# Tuning an antibody Fv against the toxin RelE

The target is the bacterial addiction module toxin RelE.

Target sequence: MSLPVFFLPEAETDLRDAQAWYDSRAFGLGDRFFAAVDGTVMRIGESPLQFPLVHTNSRRALVRRFPYALYFRVEAAAVFMIACAHTSRDPSRWQSRT

Starting Fv, numbered sequentially along each chain: VH: QVQLQESGPGLVKPSETLSLTCTVSGFSVSDYFWHWVRQAPGKGLEWLGVILDDGRTFYNTPFTSRLTISVDTSKNQFSLKLSSVTAADTAVYYCARVLENYLDHWGQGTLVTVSS VL: EIVLTQSPDFQSVTPKEKVTITCRASQSVRRNIHWYQQKPDQSPKLLIKHASTLQSGIPSRFSGSGSGTDFTLTINSLEAEDAATYYCQQSPSILSTFGQGTKLEIK

Structure prediction before any mutation:
């Protein structure tokens, strides 16, 4: 069963920052990163519960071909994206997000 | 029949608080997310904020210090308060229901004028 | 903030013409663009959801297309009652936004 997906403000900022960083590395790389994120978001919206819990009520989905993960909560009416972070970063940086 | 009806004072003095209520008929206010949207005379639509089914709120950035959206489940209503108003806050104010992620029902709108 | 830029801001149109209105997003919203029609002195009304799905009760002369950042609303044979202002809205962000609007008037 598919749910609408919303990005919380901090998650939206995470994506913009990552995209800008990839753009600074190579032409078009930020666009490829965002396309990979879009593919992962579609899979989350389609089957959000197939992704593992990694903290209290937060789930993680790996972004294909990039060392980033999306962190989200599944609620009754919607999925809320709470973070997009490099997989090597300390998870405490986003775990306090609501 | 489903209806949203905005109500509140049509005239508010500068520096005071604009207060509006949206009365919901046909649905429980607890079952959906709800938006407030405004439109200054001759201008476009400006999104103000949302209240979720569990009472959490998210506000458009310029309004975070002045805007409060709340719900009263016993009256099947949700409300907007905008503090420290100026003439720039003169607008028609709309409430709207979120279905999935789009706005499928809108109130009729109520004009609020900020003037001495 | 996801900024939506509509074009044109204003267009004077003749009945039976095909009219195209565009909405460009500052970042990908996939298909999460919704179109609203607002006639003078009325509330906005949902026309199209998810870029291309026509809302129940809306005439088939309206259609929508696009994905990613570039979206189009088309009126295939304009009628006089279509004189209105049209807005796009994005929904993937919890902080939703509207385009600035496109006003259509009849010549």
């Amino acid at each position: 069963m598919s749910l609408p997906v919303f990005f919380l403000p901090e998650a939206e900022t995470d994506l913009r920052d990552a995209q800008a960083w990839y753009d600074s590395r190579a032409f078009g790389l930020g666009d490829r990163f965002f396309a990979a994120v879009d593919g992962t978001v579609m899979r989350i919206g389609e089957s959000p519960l197939q992704f593992p819990l990694v903290h209290t009520n937060s789930r993680r989905a790996l972004v294909r071909r990039f060392p980033y993960a999306l962190y989200f909560r599944v609620e009754a009416a919607a999925v809320f994206m709470i973070a997009c972070a490099h997989t090597s970063r300390d998870p405490s940086r986003w775990q306090s997000r609501t | 029949q489903v209806q949203l009806q905005e109500s509140g004072p049509g005239l508010v003095k500068p520096s005071e608080t604009l207060s509006l209520t949206c009365t919901v008929s046909g649905f429980s206010v607890s079952d959906y997310f709800w938006h407030w949207v405004r439109q200054a005379p001759g201008k476009g639509l400006e999104w103000l904020g949302v209240i979720l089914d569990d009472g959490r709120t998210f506000y458009n950035t310029p309004f975070t210090s002045r805007l409060t959206i709340s719900v009263d489940t016993s009256k099947n209503q949700f409300s907007l308060k905008l503090s420290s108003v100026t003439a720039a806050d003169t607008a028609v104010y709309y409430c709207a229901r979120v279905l999935e992620n789009y706005l499928d029902h809108w109130g009729q709108g109520t004009l609020v004028t900020v003037s001495s | 903030e996801i900024v939506l830029t509509q074009s044109p801001d204003f267009q004077s149109v003749t009945p039976k013409e095909k009219v195209t209105i565009t909405c460009r997003a500052s970042q990908s919203v996939r298909r999460n663009i919704h179109w609203y029609q607002q006639k003078p002195d009325q509330s906005p009304k949902l026309l199209i959801k998810h870029a291309s799905t026509l809302q129940s009760g809306i005439p088939s002369r309206f259609s929508g297309s696009g994905s990613g950042t570039d979206f189009t609303l088309t009126i295939n044979s304009l009628e006089a009652e279509d004189a209105a202002t049209y807005y796009c809205q994005q929904s993937p962000s919890i902080l939703s936004t509207f385009g600035q609007g496109t006003k259509l008037e009849i010549k």

All structures and outcomes here are computed predictions, and none has been tested by experiment.

## Candidate 1

Heavy Phe58 to Thr is paired with light Leu95 to Ile. The phenylalanine rests against RelE's Leu8 and Pro9, and the leucine meets the same proline.

The result is a large predicted loss against the starting design, and the Fv can no longer be placed reliably. Shrinking or reshaping the hydrophobic cover over RelE's Pro9 may be responsible, but the two mutations cannot be separated.

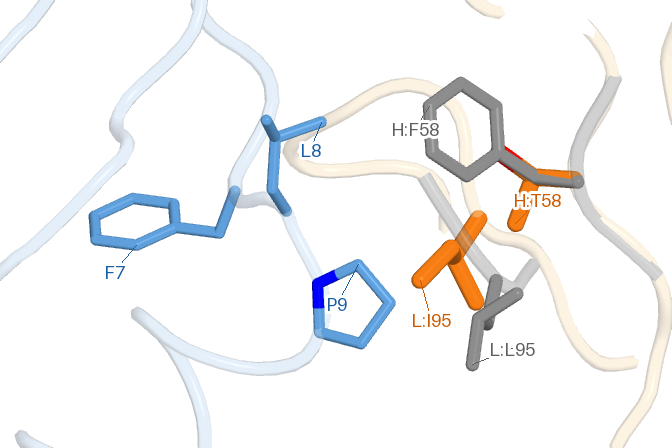
Heavy Phe58 to Thr and light Leu95 to Ile are overlaid on the earlier pose, with old side chains gray, new ones orange, and RelE's Phe7, Leu8 and Pro9 blue. Only one of the repeated predictions is pictured each time, with dashes for its possible hydrogen bonds; the text follows the consensus of the predictions, so the two can differ.

## Candidate 2

The mutations are light Ser28 to Lys and light Arg30 to Asp. The serine touches RelE's Phe34 and hydrogen-bonds to its Asp38, while the arginine lies along its Asp38 and Met42.

Together they bring a large predicted loss. Light Lys28 contacts RelE's Asp31 and Phe34 but lacks the hydrogen bond, and light Asp30 sits against RelE's Asp38. The missing bond and repulsion between the carboxylates are both plausible costs.

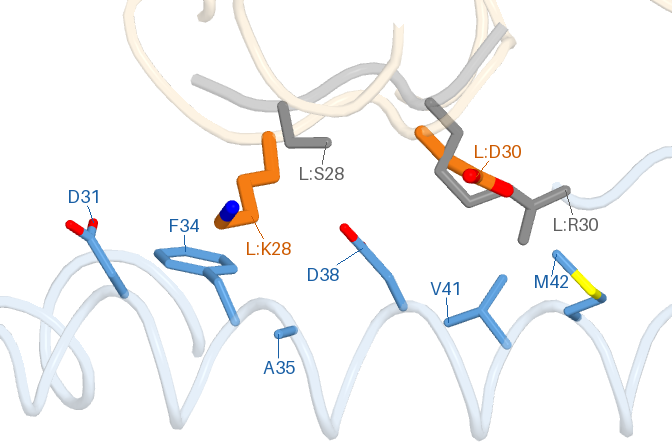
Light Ser28 to Lys and Arg30 to Asp appear beside RelE's Asp31, Phe34, Asp38 and Met42.

## Candidate 3

In CDR-H2, heavy Arg56 to Gly accompanies heavy Phe58 to Leu. The arginine forms a salt bridge with RelE's Glu75, though it also lies near RelE's like-charged Arg73. The phenylalanine covers the target's Leu8 and Pro9.

The predicted loss is large, so the starting design stays. No dependable binding arrangement emerges. Glycine cannot make the salt bridge and may loosen the loop, while leucine offers less surface than the ring.

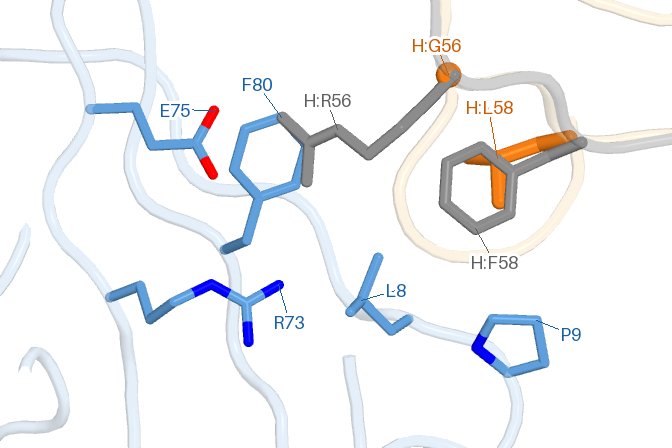
Heavy Arg56 to Gly and Phe58 to Leu are overlaid on the earlier pose near RelE's Leu8, Pro9, Arg73 and Glu75.

## Candidate 4

The only mutation is light Arg30 to Ser, in CDR-L1, where the arginine contacts RelE's Asp38 and Met42.

This gives a predicted gain and becomes the best design so far. The serine still touches RelE's Asp38 but no longer reaches its Met42. Arginine might seem the natural partner for an aspartate, yet it showed no salt bridge here. A small polar residue probably fits without the cost of immobilizing a long, flexible chain.

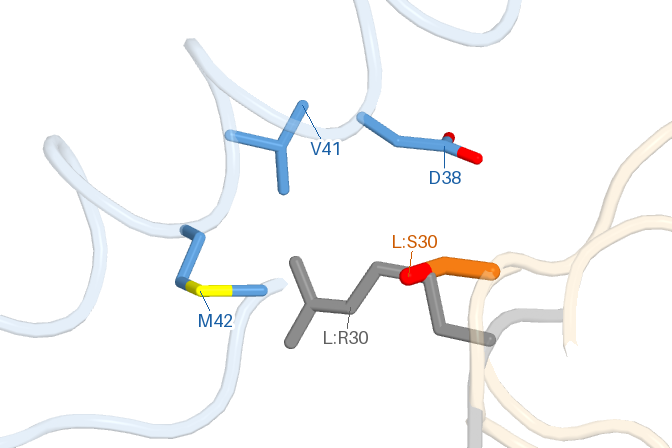
Light Arg30 to Ser is shown with RelE's Asp38, Val41 and Met42.

## Candidate 5

This candidate combines heavy Leu52 to Ile, heavy Asn101 to Tyr and light Pro92 to Glu. The leucine touches RelE's Phe80, the asparagine touches its Phe6, and the proline shares a backbone hydrogen bond with its Phe7.

A large predicted loss follows, and the modelled complex is too uncertain to explain it. One possibility is that a carboxylate is poorly suited to the surroundings of RelE's Phe7.

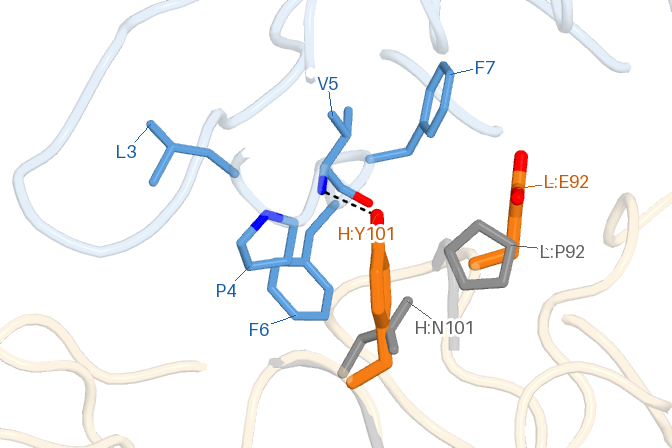
Heavy Asn101 to Tyr and light Pro92 to Glu are drawn with RelE's Leu3 through Phe7.

## Candidate 6

Light Ser93 to Arg and light Ile94 to Val alter neighbors in CDR-L3. The serine hydrogen-bonds to RelE's Glu12. The isoleucine nestles among the target's Phe6, Leu8 and Pro9, and its backbone pairs with that of the target's Phe7.

The pair produces a large predicted loss, with no reliable placement on RelE. Valine may underfill the hydrophobic patch, or arginine may be too bulky despite its complementary charge.

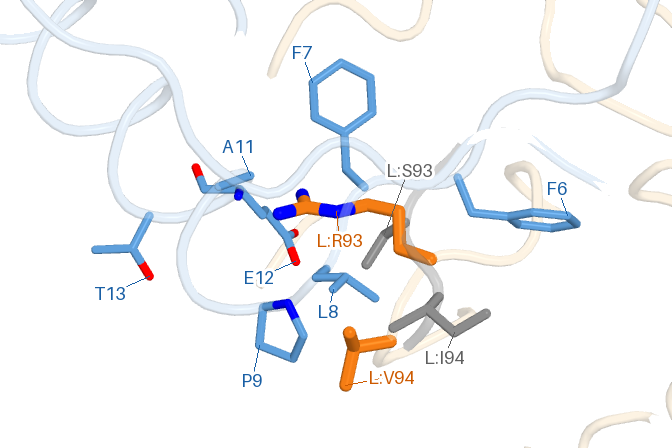
Light Ser93 to Arg and Ile94 to Val are overlaid on the earlier pose beside RelE's Phe6 through Pro9 and Glu12.

## Candidate 7

Heavy Glu100 to Ala and heavy Asn101 to Ser come with light Leu95 to Tyr. The glutamate only grazes RelE's Pro4 and Phe6, the asparagine rests on that Phe6, and the leucine meets RelE's Pro9.

The outcome is a large predicted loss, and the Fv docks differently. Heavy Ala100 now touches RelE's Phe34 and hydrogen-bonds through its backbone to RelE's Asp38, which heavy Ser101 just brushes. Light Tyr95 hardly reaches the target's Met1 and Ser2. The shift suggests that these mutations undermine the original fit.

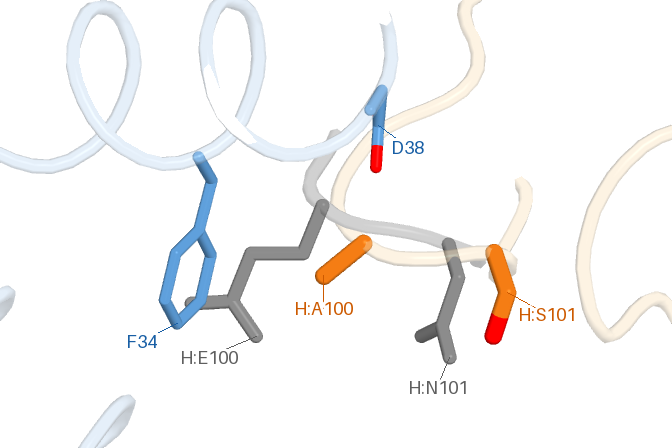
Heavy Glu100 to Ala and Asn101 to Ser appear near RelE's Phe34 and Asp38, with the old binder overlaid on the new pose.

## Candidate 8

Heavy Asp53 to Asn is combined with light Pro92 to Arg. The aspartate makes glancing contact with RelE's Ala77, and the proline has its backbone bond to RelE's Phe7.

A predicted gain makes this the best design so far, with both mutations joining light Ser30. Light Arg92 keeps the backbone bond, lies against RelE's Phe7 and forms a salt bridge with its Glu12. That glutamate now hydrogen-bonds to light Gln27 instead of light Ser93, while heavy Asn53 remains peripheral. The contacts point toward the arginine, although removing a negative charge could also help.

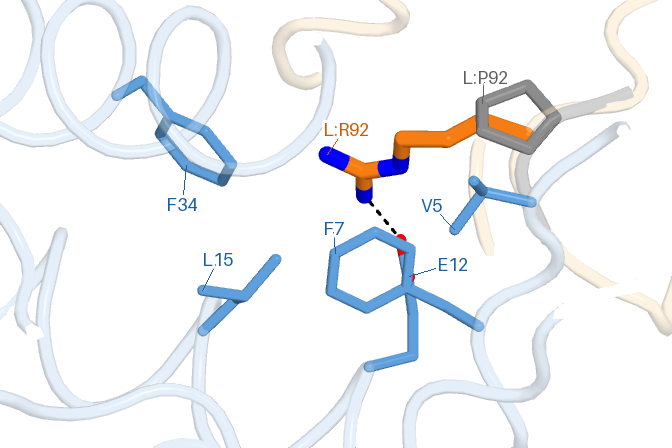
Light Pro92 to Arg is shown among RelE's Phe7, Glu12, Leu15 and Phe34.

## Candidate 9

The mutations are heavy Phe58 to Ile, light Ser28 to Tyr and light Ser30 to Met. The phenylalanine covers RelE's Leu8 and Pro9. Light Ser28 touches RelE's Phe34 and hydrogen-bonds to its Asp38, which light Ser30 also contacts.

This is a predicted loss. Heavy Ile58 makes no lasting contact, light Tyr28 meets RelE's Asp31 and Phe34 without the hydrogen bond, and light Gln27 lets go of the target's Glu12 and Phe34. Light Met30 reaches RelE's Asp38, Val41 and Met42, but that extra packing apparently does not compensate.

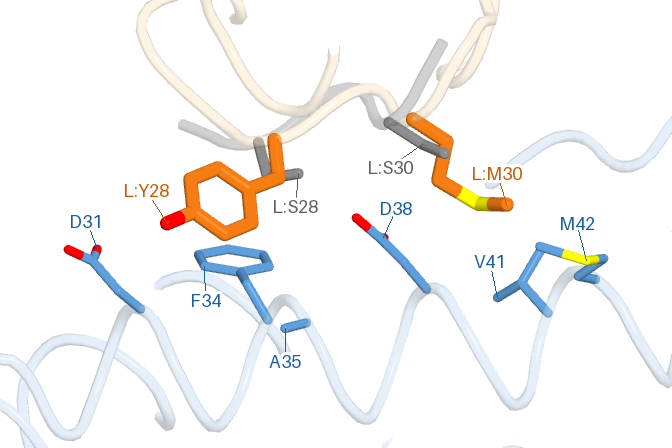
Light Ser28 to Tyr and Ser30 to Met are drawn with RelE's Asp31, Phe34, Asp38, Val41 and Met42.

## Candidate 10

Heavy Leu52 to Phe joins light Arg92 to Ile and light Ile94 to Met. On RelE, the leucine touches Phe80, the arginine engages Phe7 and Glu12, and the original isoleucine covers Phe6, Leu8 and Pro9.

The combination gives a large predicted loss. Both backbone bonds to RelE's Phe7 survive, heavy Phe52 adds contact with its Phe6, and light Met94 adds its Phe80. However, the salt bridge to RelE's Glu12 disappears, and heavy Phe33 and Phe58 lose the target's Phe80 and Pro9, respectively. The new side chains may be displacing useful neighbors.

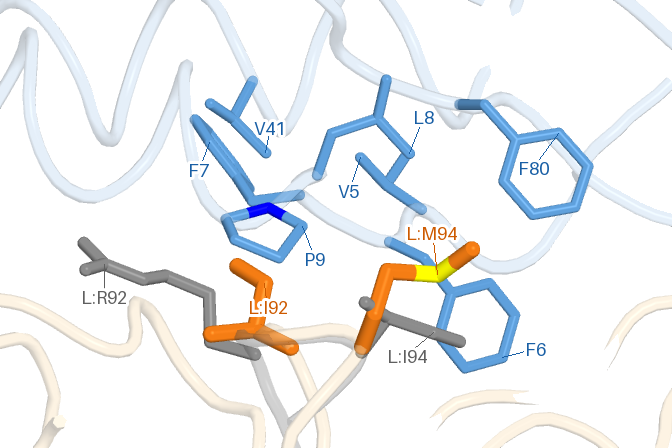
Light Arg92 to Ile and Ile94 to Met appear with RelE's Val5 through Pro9 and Phe80.

## Candidate 11

Here the mutations are heavy Asp54 to Asn, heavy Asn101 to His and light Arg92 to Phe. The aspartate lies near RelE's like-charged Glu75, and heavy Asn101 touches its Phe6. The arginine contacts the target's Phe7 and bridges to its Glu12.

The result is a predicted gain, and all three are carried forward. Heavy Asn54 hydrogen-bonds to RelE's Glu75 and touches its Ala76. Heavy His101 lies against the target's Pro4 and Phe6 and bonds to the backbone of its Val5. Light Phe92 gives up the salt bridge but keeps the backbone bond, settling among RelE's Phe7, Leu15 and Phe34. An aromatic ring plausibly suits that nonpolar cluster, though this candidate isolates no single mutation.

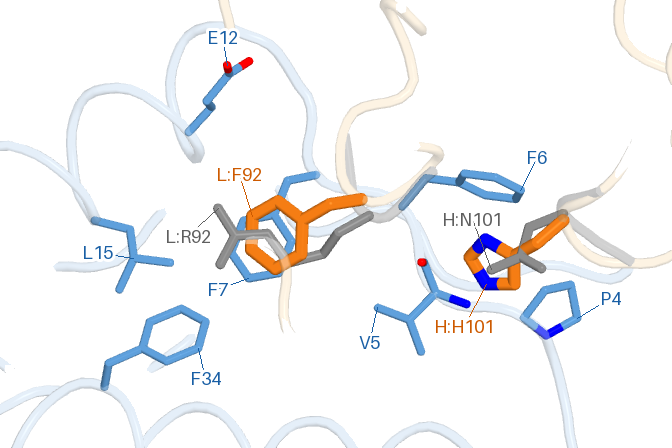
Light Arg92 to Phe and heavy Asn101 to His are shown with RelE's Pro4 through Phe7, Glu12, Leu15 and Phe34.

## Candidate 12

Heavy Phe33 to Trp comes with two reversions, heavy Asn53 to Asp and light Phe92 to Arg. Heavy Phe33 contacts RelE's Phe6, Ala76, Ala78 and Phe80, and the asparagine shares that Ala76. Light Phe92 meets the target's Phe7, Leu15 and Phe34.

A predicted loss leaves candidate 11 as the best design so far. Heavy Trp33 and Asp53 both miss RelE's Ala76, light Arg92 lacks the contacts with its Leu15 and Phe34, and heavy His101 loses its hydrogen bond. The cost may be spread over both chains.

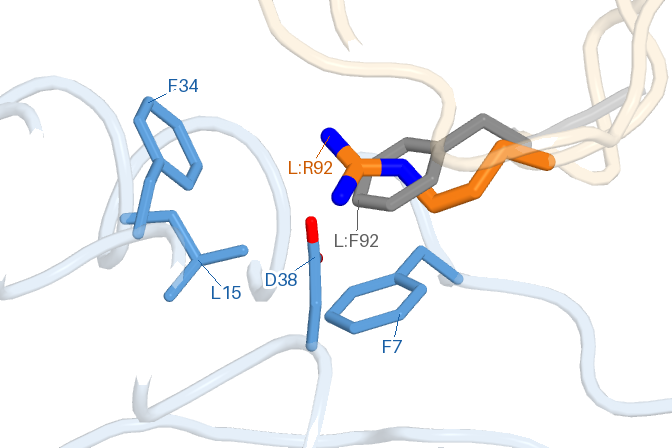
Light Phe92 to Arg is drawn beside RelE's Phe7, Leu15, Phe34 and Asp38.

## Candidate 13

This candidate carries heavy Leu52 to Ile, light Ser28 to Tyr and light Ser93 to Arg. The leucine rests on RelE's Ala76 and Phe80, light Ser28 touches its Phe34, and light Ser93 hydrogen-bonds to its Glu12.

The predicted loss is large, even though light Tyr28 hydrogen-bonds to RelE's Asp38 and Phe34 backbone, and light Arg93 forms a salt bridge with its Glu12. Heavy Ile52 has no stable contact, and heavy Phe33, Asn53 and Asn54 all lose the target's Ala76. Losing this heavy-chain packing may outweigh the new polar bonds.

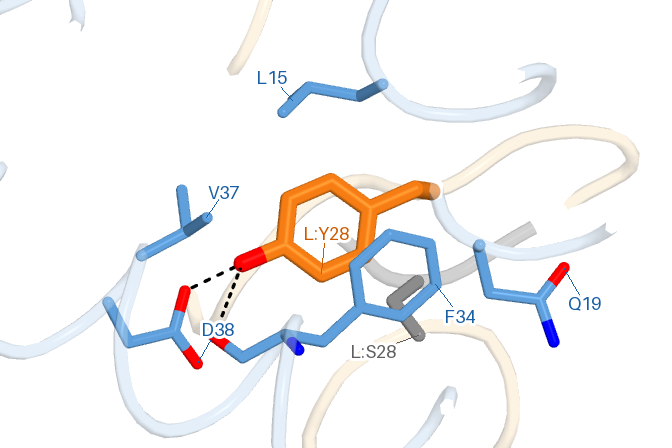
Light Ser28 to Tyr appears with RelE's Leu15, Gln19, Phe34, Val37 and Asp38.

## Candidate 14

Heavy Asn54 to Asp is made alone. The asparagine hydrogen-bonds to RelE's Glu75 and touches its Ala76.

The prediction is essentially unchanged, and the asparagine is kept. Heavy Asp54 again sits near the negative charge of RelE's Glu75, and contacts with its Ala76 fade, while heavy Phe58 regains the target's Pro9. This position seems to tolerate either residue, so the gain in candidate 11 probably owes more to heavy His101, light Phe92 or both.

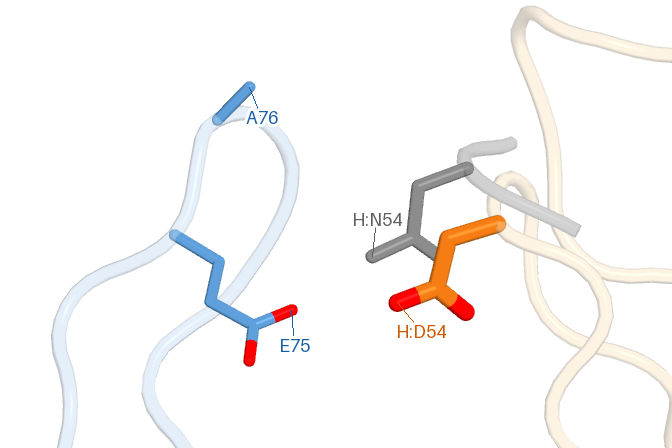
Heavy Asn54 to Asp is shown next to RelE's Glu75 and Ala76.

## Candidate 15

The light chain receives Ser28 to Ala, Phe92 to Leu and Ser93 to Lys. On RelE, the first serine touches Phe34, the ring contacts Phe7, Leu15 and Phe34, and the second serine bonds to Glu12.

These mutations cause a large predicted loss and leave no trustworthy complex from which to read contacts. Leucine may fill the nonpolar cluster less well, and lysine may be too long for the serine's place.

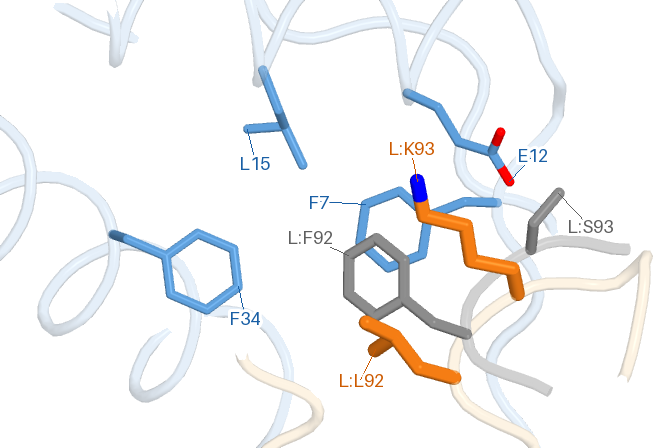
Light Phe92 to Leu and Ser93 to Lys are overlaid on the earlier pose with RelE's Phe7, Glu12, Leu15 and Phe34.

## The final design and what RelE asks of a binder

Candidate 11 is the best overall, with a confidently modelled interface and a large predicted gain over the start. It carries heavy Asp53 to Asn, Asp54 to Asn and Asn101 to His, plus light Arg30 to Ser and Pro92 to Phe.

Final sequence: VH: QVQLQESGPGLVKPSETLSLTCTVSGFSVSDYFWHWVRQAPGKGLEWLGVILNNGRTFYNTPFTSRLTISVDTSKNQFSLKLSSVTAADTAVYYCARVLEHYLDHWGQGTLVTVSS VL: EIVLTQSPDFQSVTPKEKVTITCRASQSVSRNIHWYQQKPDQSPKLLIKHASTLQSGIPSRFSGSGSGTDFTLTINSLEAEDAATYYCQQSFSILSTFGQGTKLEIK

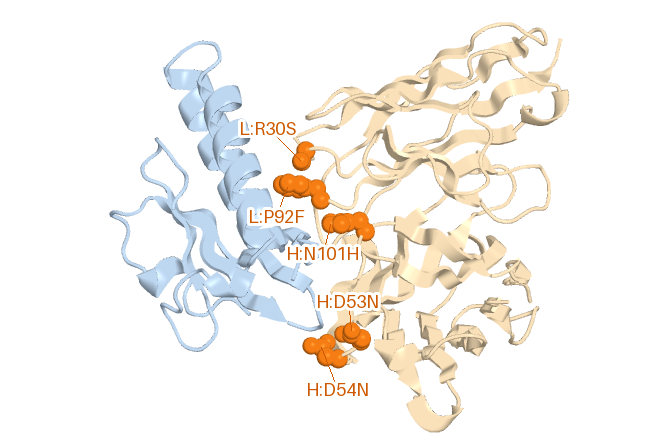
The whole final complex shows RelE in pale blue and the Fv in pale orange, with side chains that differ from the start as orange spheres.

The predictions favor a hydrophobic interface built around RelE's strand from Val5 to Leu8. Light positions 92 and 94 hydrogen-bond to its backbone, with an aromatic ring at 92 reaching the target's Phe7, Leu15 and Phe34, and isoleucine at 94 covering its Phe6, Leu8 and Phe80. Heavy His101 offers that strand both a ring and a hydrogen bond. Heavy Phe33, Leu52 and Phe58 and light Leu95 complete the nonpolar surface.

Around this core, the predictions favor small polar residues at light 28, 30 and 93, near RelE's Phe34, Asp38 and Glu12. They also favor keeping heavy Arg56 opposite RelE's Glu75, while heavy 54 accepts Asn or Asp.

The changes to avoid are long or bulky replacements for those light-chain serines, an acid facing RelE's Asp38, a smaller residue at heavy 58 and a reshaped one at heavy 52. Most of these were tested only in combination, so they remain inferences. In these models, a new salt bridge or hydrogen bond is seldom worth the loss of existing hydrophobic packing.